A binder at this site on a diguanylate cyclase from the Terrabacteria group faces mixed chemistry. Acidic and basic side chains lie close to greasy ones, so covering the nonpolar surface risks stripping water from charges that then need new partners. All structures and outcomes here come from computation, and none has been measured by experiment.

The target sequence is: MNITIFGHGNLATAVGKNFELAGNTVQYITHENGVTLGDIVVLGVPYQAFDDVTDRYRDQLQERVVVDATNPIDFKTFKMLVPADMSAALQLKMRIPDADIIKAFNTTTAVNLSAGTMADGSRAQVLMASDSDAAKKALAKALDGSPLEVIDAGDLAEARDMEAFGRLQLRMMFAKQVGFDGGFRMVK

The starting antibody Fv is: VH: EVKLVESGGGLGQPGGSLRLSCATSGFTFSDHLMNWARQPPGKALEWLGFIKNKFRGETTEYSASVKGRFTISRDNSQGILYLQMNTLRAEDSATYYCARRKLDGLDYWGQGTSVTVSS VL: DVLMTQTPLSLPVSLGDQASISCRFSQSLYKEYRRLNLEWYLQKSGQSPKLLIYKGSDRASGVPDRFSGSGSGTDFTLKISRVEAEDLGVYYCFQNSPYSKTFGGGTKLEIK

Structure prediction before any mutation:
Amino acid sequence: MNITIFGHGNLATAVGKNFELAGNTVQYITHENGVTLGDIVVLGVPYQAFDDVTDRYRDQLQERVVVDATNPIDFKTFKMLVPADMSAALQLKMRIPDADIIKAFNTTTAVNLSAGTMADGSRAQVLMASDSDAAKKALAKALDGSPLEVIDAGDLAEARDMEAFGRLQLRMMFAKQVGFDGGFRMVK
Amino acid sequence: EVKLVESGGGLGQPGGSLRLSCATSGFTFSDHLMNWARQPPGKALEWLGFIKNKFRGETTEYSASVKGRFTISRDNSQGILYLQMNTLRAEDSATYYCARRKLDGLDYWGQGTSVTVSS
Amino acid sequence: DVLMTQTPLSLPVSLGDQASISCRFSQSLYKEYRRLNLEWYLQKSGQSPKLLIYKGSDRASGVPDRFSGSGSGTDFTLKISRVEAEDLGVYYCFQNSPYSKTFGGGTKLEIK
């Protein structure tokens, strides 16, 4: 598959590496305009950059699988930047209503994505949520061959809880209560 | 240059079936989400459903009025959109339109094909 | 679940008049995004619908500037500053949200 990643920070690079390990072609966009987007598009930018990306690429994003990898938090206070009845993923769905929105990667650190494992040696896990079963299958298939364990977390409504998970995990990591190679893990 | 042409309309029987086609040209059909709508004589437009592009599994959504009775499908190699109409009812009598969904609107519509379901 | 009401159903005018058509929604949930998903269409007699306005206010290609869309939240308006003969027909608002894709009931713009 052709994968487009907005952003080129630590998270975006780690996500892109996993897609490459699974045999995909990956391109990164930072400031460029007019780029032809791939089949799966990952928003690996800060939450505050969503409007800019969606304004520049709205015409293509409507016809894509779009992955929201963000945590909508203020990194100084760790307060949520979205109302209690909202998620960043749902806001994105309202802005580009015919896209298939997936919430994914927001609960997995760049450290764990790069290593493919967590501190205890277990596989790094990626939760994904979407109202599109086909989009979730496409993402899981595009990551098949990477070290990641991909877990279907349900419908897009679950994104609110995934963002709360991300917030709590990051707050504890920045407080040095948990290493960036640790975090939450779903034990089956 | 973009063209959409519906066909396959005509007289149907209650409980019967009809299949409508929408032949397309002038754009890369396989990249686009496609819609069906209808308009009963003298009444408002009604959105019926859409089908997504190939990379999203060609998944469909339907209005409540036709869900379970109508099926949208597509042939990407021929550039043809289909509407399979089963279990026809008198209230299905309408002009049926196919339309291309661009980002910010249904920018091209076909001329419509008329379906009459008589008792 | 969201009730969408278009008024008036019939709007008789003289050529050169200003015309105003309303599209109203029954609930306010996610209302700050509704304008982005609101469109206006014109269907002239014997023709297919044509897109006029998208994102609540942006004119489609080739649409004259006498057409303007406005509004937010639950109330949206299409205005025609000076009605011309080619503007006659039935106008529809359309919501293209992730949860609802619905045409309004239509407004027939016709000569008195």

Residues are numbered sequentially along each chain, not by a standard antibody scheme. Each mutant is made from the running best, initially the starting design.

## Mutant 1

Do heavy-chain L33→M, R56→L and D104→Q retain, exceed or fall short of the binding of the running best? They are predicted to fall short.

Heavy-chain L56 still lies against target E63, R64, V65 and D100, but loses arginine's salt bridges to E63 and D100 and its hydrogen bond to the D98 backbone. Heavy-chain Q104 gives up the salt bridge to target R58, and M33 the backbone hydrogen bond to target E63. Lost polar pairing is a plausible cause, though no single mutation can be blamed.

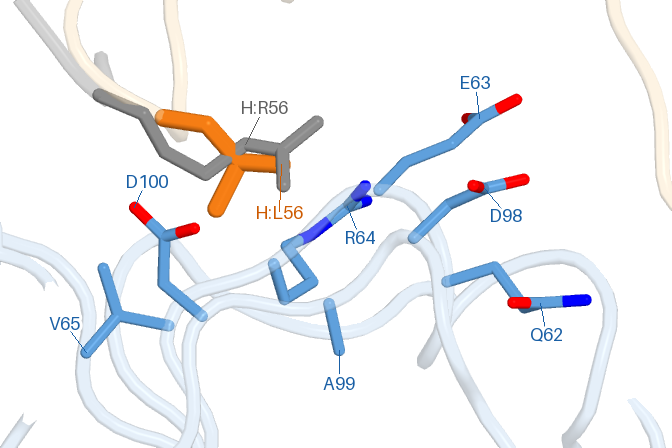
Heavy-chain R56→L near target E63, R64, V65 and D100, with the old side chain gray, the new one orange and target residues blue. Throughout, dashed lines are the polar contacts of just the one model drawn; some don't hold up in repeat predictions, and the text doesn't count them.

## Mutant 2

Do heavy-chain R101→H and light-chain S97→R make the binder bind better? No, predicted binding is far worse, and no reliable complex emerges.

In the running best, heavy-chain R101 forms a salt bridge with target D98, which a shorter, mostly neutral histidine would struggle to keep. Light-chain S97 only grazes target P97, and arginine may crowd that spot. Either could be responsible.

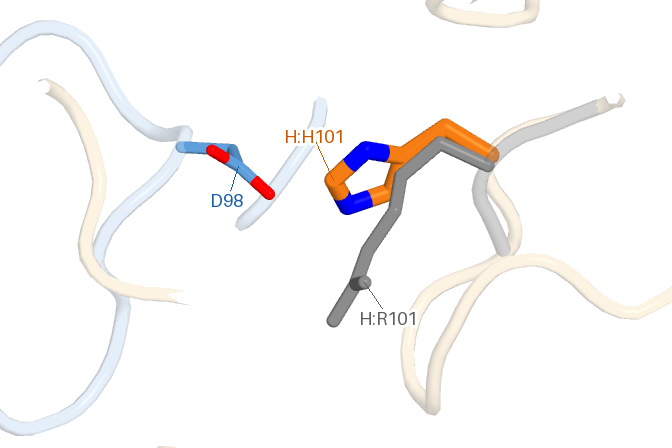
Heavy-chain R101→H beside target D98, overlaid on the earlier design's pose.

## Mutant 3

Is binding preserved, improved or reduced after heavy-chain D31→Y and H32→D? It is predicted to be greatly reduced, with no trustworthy binding arrangement.

Both original residues merely brush target E63, so lost contacts explain little. The new aspartate might repel that glutamate, or the pair might reshape CDR-H1.

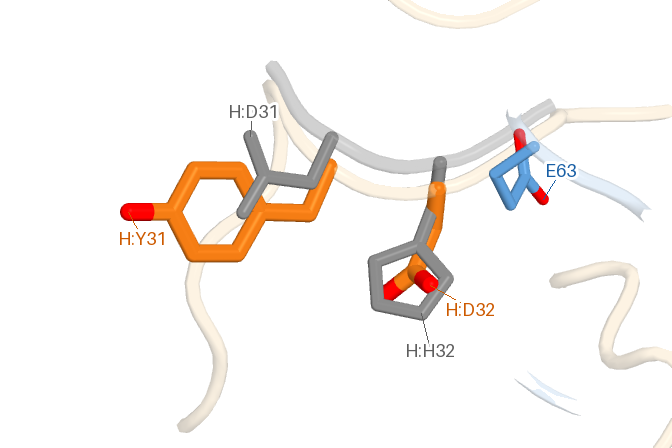
Heavy-chain D31→Y and H32→D beside target E63, overlaid on the earlier design's pose.

## Mutant 4

Do heavy-chain L33→N and light-chain Y33→W improve or worsen binding? They worsen it sharply in the prediction, leaving the docking uncertain.

Heavy-chain L33 rests on target D98 and hydrogen-bonds through its backbone to E63. Light-chain Y33 covers target Q91, M94 and R95 and hydrogen-bonds to Q91. One site becomes more polar and the other bulkier, and this mutant cannot separate the effects.

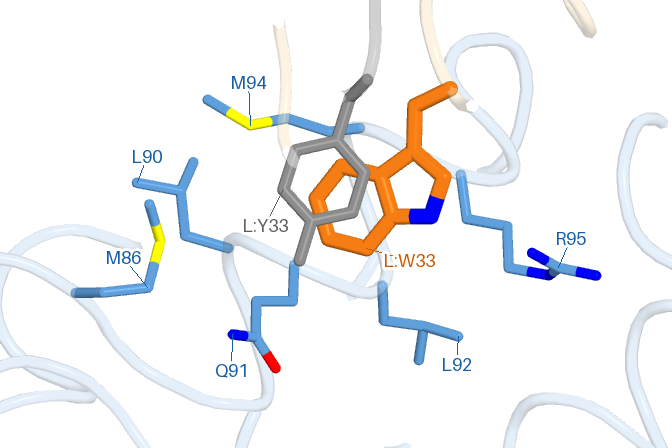
Light-chain Y33→W near target Q91, M94 and R95.

## Mutant 5

What do heavy-chain H32→Y and L103→I, with light-chain Y30→I, mean for target engagement? Probably much weaker engagement, with no dependable model of the complex.

Heavy-chain L103 sits against target R58, D59 and Q62, with a backbone hydrogen bond to Q62, while light-chain Y30 covers target M86 and L90. Isoleucine branches close to the backbone and may fit either spot poorly. Added bulk at heavy-chain 32, beside target E63, is another suspect.

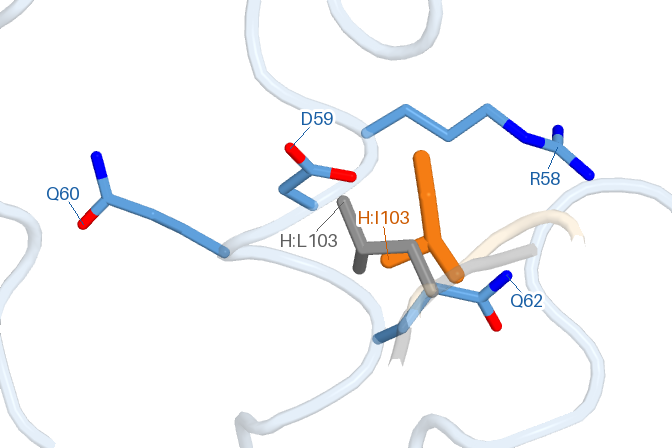
Heavy-chain L103→I near target R58, D59 and Q62.

## Mutant 6

Do light-chain Y33→W and S97→D retain, exceed or fall short of the running best's binding? They are predicted to roughly retain it, and the running best stays.

Light-chain W33 loses the hydrogen bond to target Q91 but keeps the packing and extends it to M86. Light-chain D97 makes only glancing contact. Since tryptophan can fit here, heavy-chain L33→N becomes the likelier culprit in mutant 4.

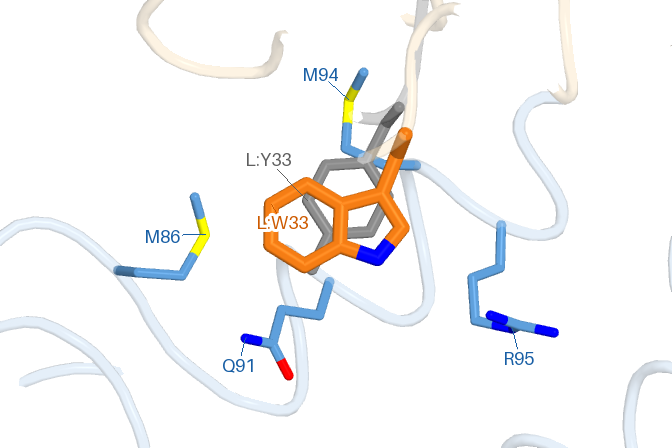
Light-chain Y33→W among target M86, Q91, M94 and R95.

## Mutant 7

Is binding better with heavy-chain F50→W and D104→E plus light-chain Y33→Q? No, it is computed to be far worse, and the binder has no convincing placement.

Glutamine removes the light-chain ring that covers target M94. Heavy-chain E104 keeps the charge that pairs with target R58 but changes its reach, and heavy-chain W50 adds bulk where phenylalanine just skims target D98. Any of these could disturb the fit.

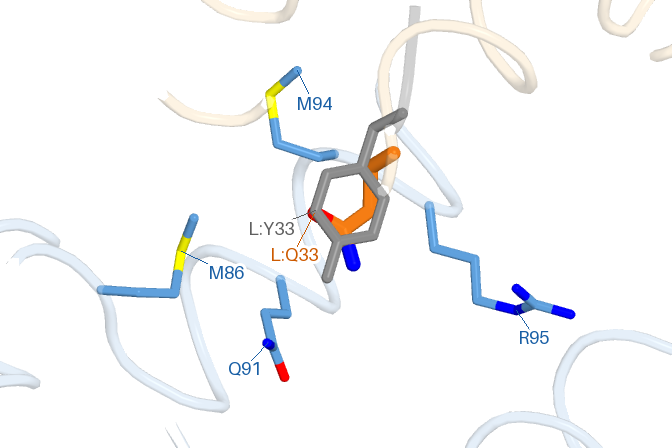
Light-chain Y33→Q near target Q91, M94 and R95.

## Mutant 8

Is binding preserved, improved or reduced after light-chain A60→L and Y99→F? It is predicted to improve, and both mutations enter the running best.

Light-chain F99, lacking the hydroxyl, stays on target M94 but leaves L90. Light-chain 60 makes no lasting target contact before or after. Elsewhere, heavy-chain H32 gains a hydrogen bond to target E63, while heavy-chain L33 and R56 lose their polar links to it. Target D59 gains a salt bridge from heavy-chain K102 and a backbone hydrogen bond from heavy-chain L103. The benefit may come from this resettling, since the mutated residues' own contacts do not explain it.

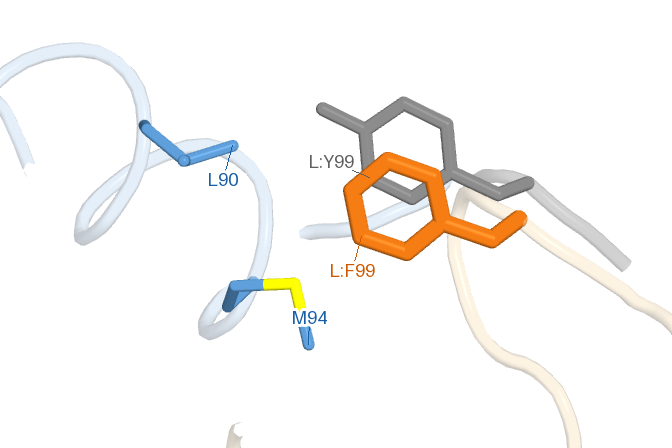
Light-chain Y99→F beside target L90 and M94.

## Mutant 9

Do heavy-chain F55→K and light-chain N37→V improve or worsen binding? The prediction is that they worsen it.

In the running best, heavy-chain F55 nestles among target M1, D39, I40, V65 and A138. Lysine trades that largely nonpolar seat for a salt bridge to D39. Light-chain V37 still touches target P97 but cannot make asparagine's hydrogen bonds to R58 and the M94 backbone. An exposed salt bridge apparently does not repay the combined losses.

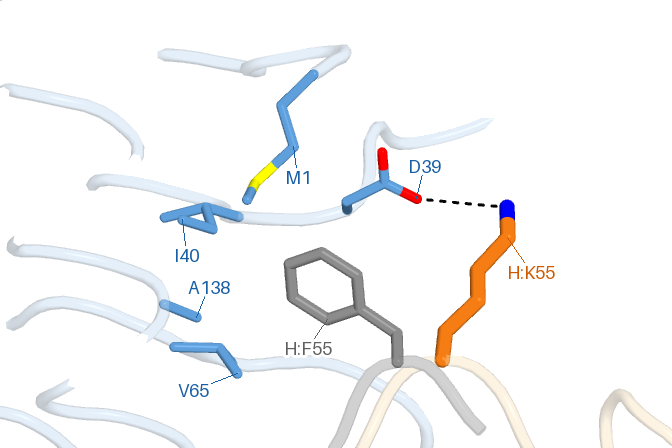
Heavy-chain F55→K among target M1, D39, I40, V65 and A138.

## Mutant 10

How do heavy-chain N53→I and F55→Y, with light-chain Y30→M, affect target engagement? Engagement is expected to be much weaker.

Heavy-chain I53 loses the hydrogen bond to the target E63 backbone. Heavy-chain Y55 keeps contact only with target D39, perhaps because its hydroxyl suits the greasy patch poorly. Light-chain M30 preserves the packing on target M86, L90 and M94, so suspicion falls mainly on the heavy chain.

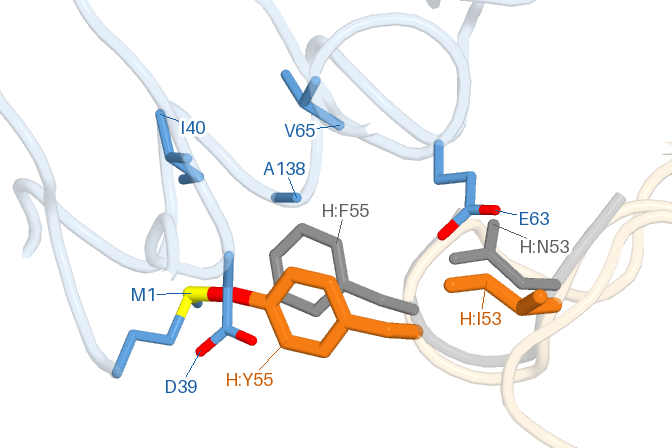
Heavy-chain F55→Y and N53→I near target D39, I40, E63 and V65.

## Mutant 11

Do heavy-chain L33→I, K54→E and D107→L retain, exceed or fall short of the running best's binding? They are predicted to exceed it, and all three are carried forward.

Heavy-chain I33 keeps contact with target D98, adds packing on E63 and restores the backbone hydrogen bond to E63. Heavy-chain 54 and 107 have no stable target contact before or after. Isoleucine's fit is the most visible explanation, though the other mutations may act indirectly. Meanwhile, heavy-chain D104 loses a hydrogen bond to target Q62 and sits near the like-charged D59.

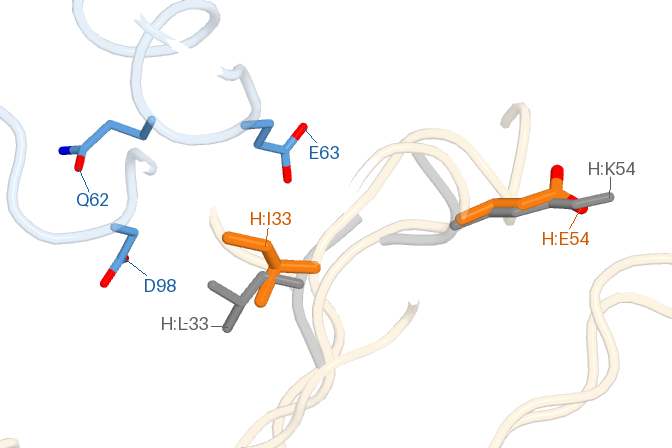
Heavy-chain L33→I and K54→E with target Q62, E63 and D98.

## Mutant 12

Do heavy-chain R56→D and light-chain L36→I make the binder bind better? No, predicted binding drops steeply.

Heavy-chain D56 faces target D100 with a like charge, replacing arginine's salt bridge, packing and hydrogen bonds to the Q62 and D98 backbones. Light-chain I36 loses leucine's backbone hydrogen bond to target R58 and its packing on R58 and R95. Light-chain Y30 also slips off target M86 and L90. Repulsion and a loosened CDR-L1 may both contribute.

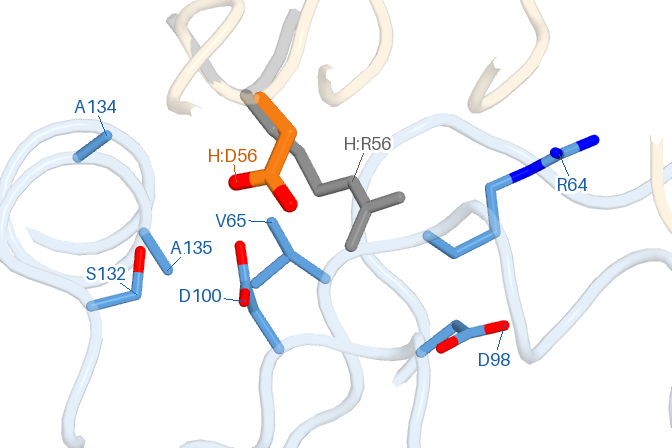
Heavy-chain R56→D near target R64, V65, D98 and D100.

## Mutant 13

Is binding preserved, improved or reduced after heavy-chain F50→H and N53→D? It is roughly preserved in the prediction, and neither mutation is kept.

Heavy-chain H50, like phenylalanine, scarcely reaches target D98. Heavy-chain D53 loses the hydrogen bond to the target E63 backbone at little apparent cost, so that bond alone is unlikely to explain mutant 10.

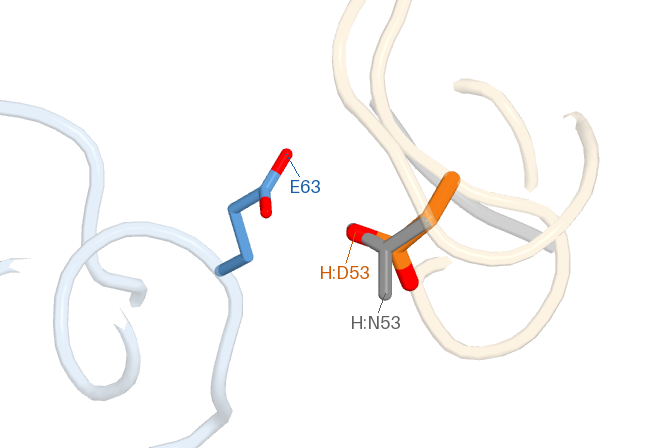
Heavy-chain N53→D beside target E63.

## Mutant 14

Do heavy-chain D31→N and D104→K, with light-chain Y33→I, improve or worsen binding? They are computed to worsen it.

Heavy-chain K104 keeps the backbone hydrogen bond to target D59 but replaces the salt bridge to R58 with a like-charge encounter. Light-chain I33 holds target M94 and R95 but loses Q91, and light-chain Y30 leaves target L90 and M94. Heavy-chain 31 stays marginal. Charge reversal and thinner helix coverage are both plausible causes.

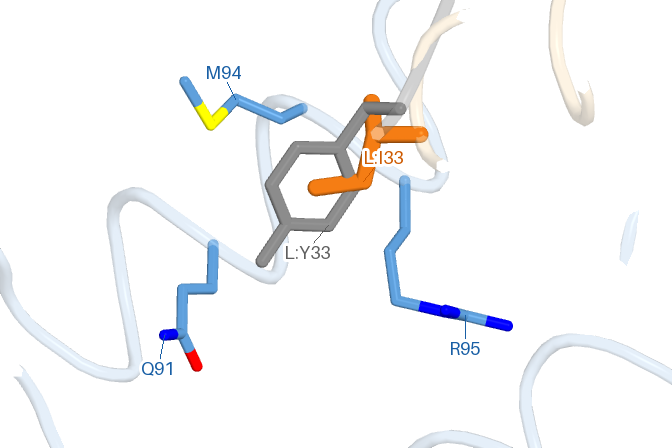
Light-chain Y33→I beside target Q91, M94 and R95.

## Mutant 15

What follows for target engagement from heavy-chain L103→Y with light-chain L36→D and F99→Y? Probably little change, and the running best stands.

Heavy-chain Y103 retains the backbone hydrogen bond to target D59, as does light-chain D36 to target R58. The aspartate exchanges packing for a salt bridge to target R95, possibly an even trade. Light-chain Y99 still rests on target M94, which cautions against crediting hydroxyl removal alone for mutant 8.

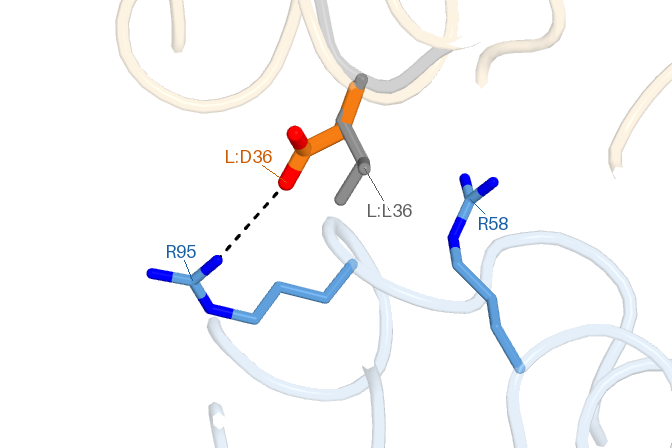
Light-chain L36→D beside target R58 and R95.

## Mutant 16

Do heavy-chain N53→Q and R56→P retain, exceed or fall short of the running best's binding? They are predicted to roughly retain it, and are not adopted.

Heavy-chain P56 gives up arginine's polar contacts and lies against target V65, A134 and A135. Heavy-chain Q53 keeps the hydrogen bond to the target E63 backbone and adds packing, while heavy-chain K52 gains a hydrogen bond to the target D98 backbone. These gains may compensate, so arginine appears replaceable in this setting.

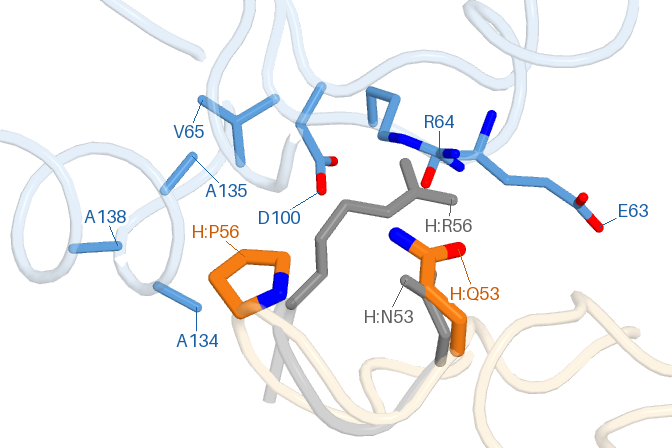
Heavy-chain R56→P and N53→Q near target E63, V65, A134 and A135.

## What the target wants

The overall best is mutant 11, predicted to bind far better than the start through a confidently modelled interface. It carries heavy-chain L33→I, K54→E and D107→L, and light-chain A60→L and Y99→F.

Its sequence is: VH: EVKLVESGGGLGQPGGSLRLSCATSGFTFSDHIMNWARQPPGKALEWLGFIKNEFRGETTEYSASVKGRFTISRDNSQGILYLQMNTLRAEDSATYYCARRKLDGLLYWGQGTSVTVSS VL: DVLMTQTPLSLPVSLGDQASISCRFSQSLYKEYRRLNLEWYLQKSGQSPKLLIYKGSDRLSGVPDRFSGSGSGTDFTLKISRVEAEDLGVYYCFQNSPFSKTFGGGTKLEIK

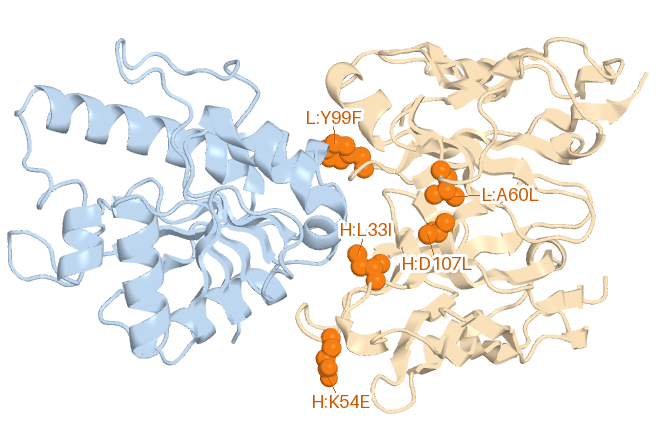
The final complex, with the target pale blue, the binder pale orange and side chains that differ from the start as orange spheres.

The predictions favor positive partners for the target's acidic D98 and D100: heavy-chain R101 and light-chain K101 for the former, heavy-chain K52 and R56 for the latter. Target R58 is met by heavy-chain D104 and by hydrogen bonds from light-chain N37 and the L36 backbone. Heavy-chain H32 and I33 hold target E63.

For the nonpolar patches, they favor phenylalanine at heavy-chain 55 against target I40 and V65, and aromatic rings at light-chain 30, 33 and 99 around target M94. There appears to be latitude at heavy-chain 53 for polar residues, and at heavy-chain 56 for proline when paired with Q53.

Because mutations come in groups, the warnings are inferences. The predictions argue against an acid facing target D100, replacing heavy-chain D104, a polar or charged group at heavy-chain 55, and a smaller side chain at light-chain 33.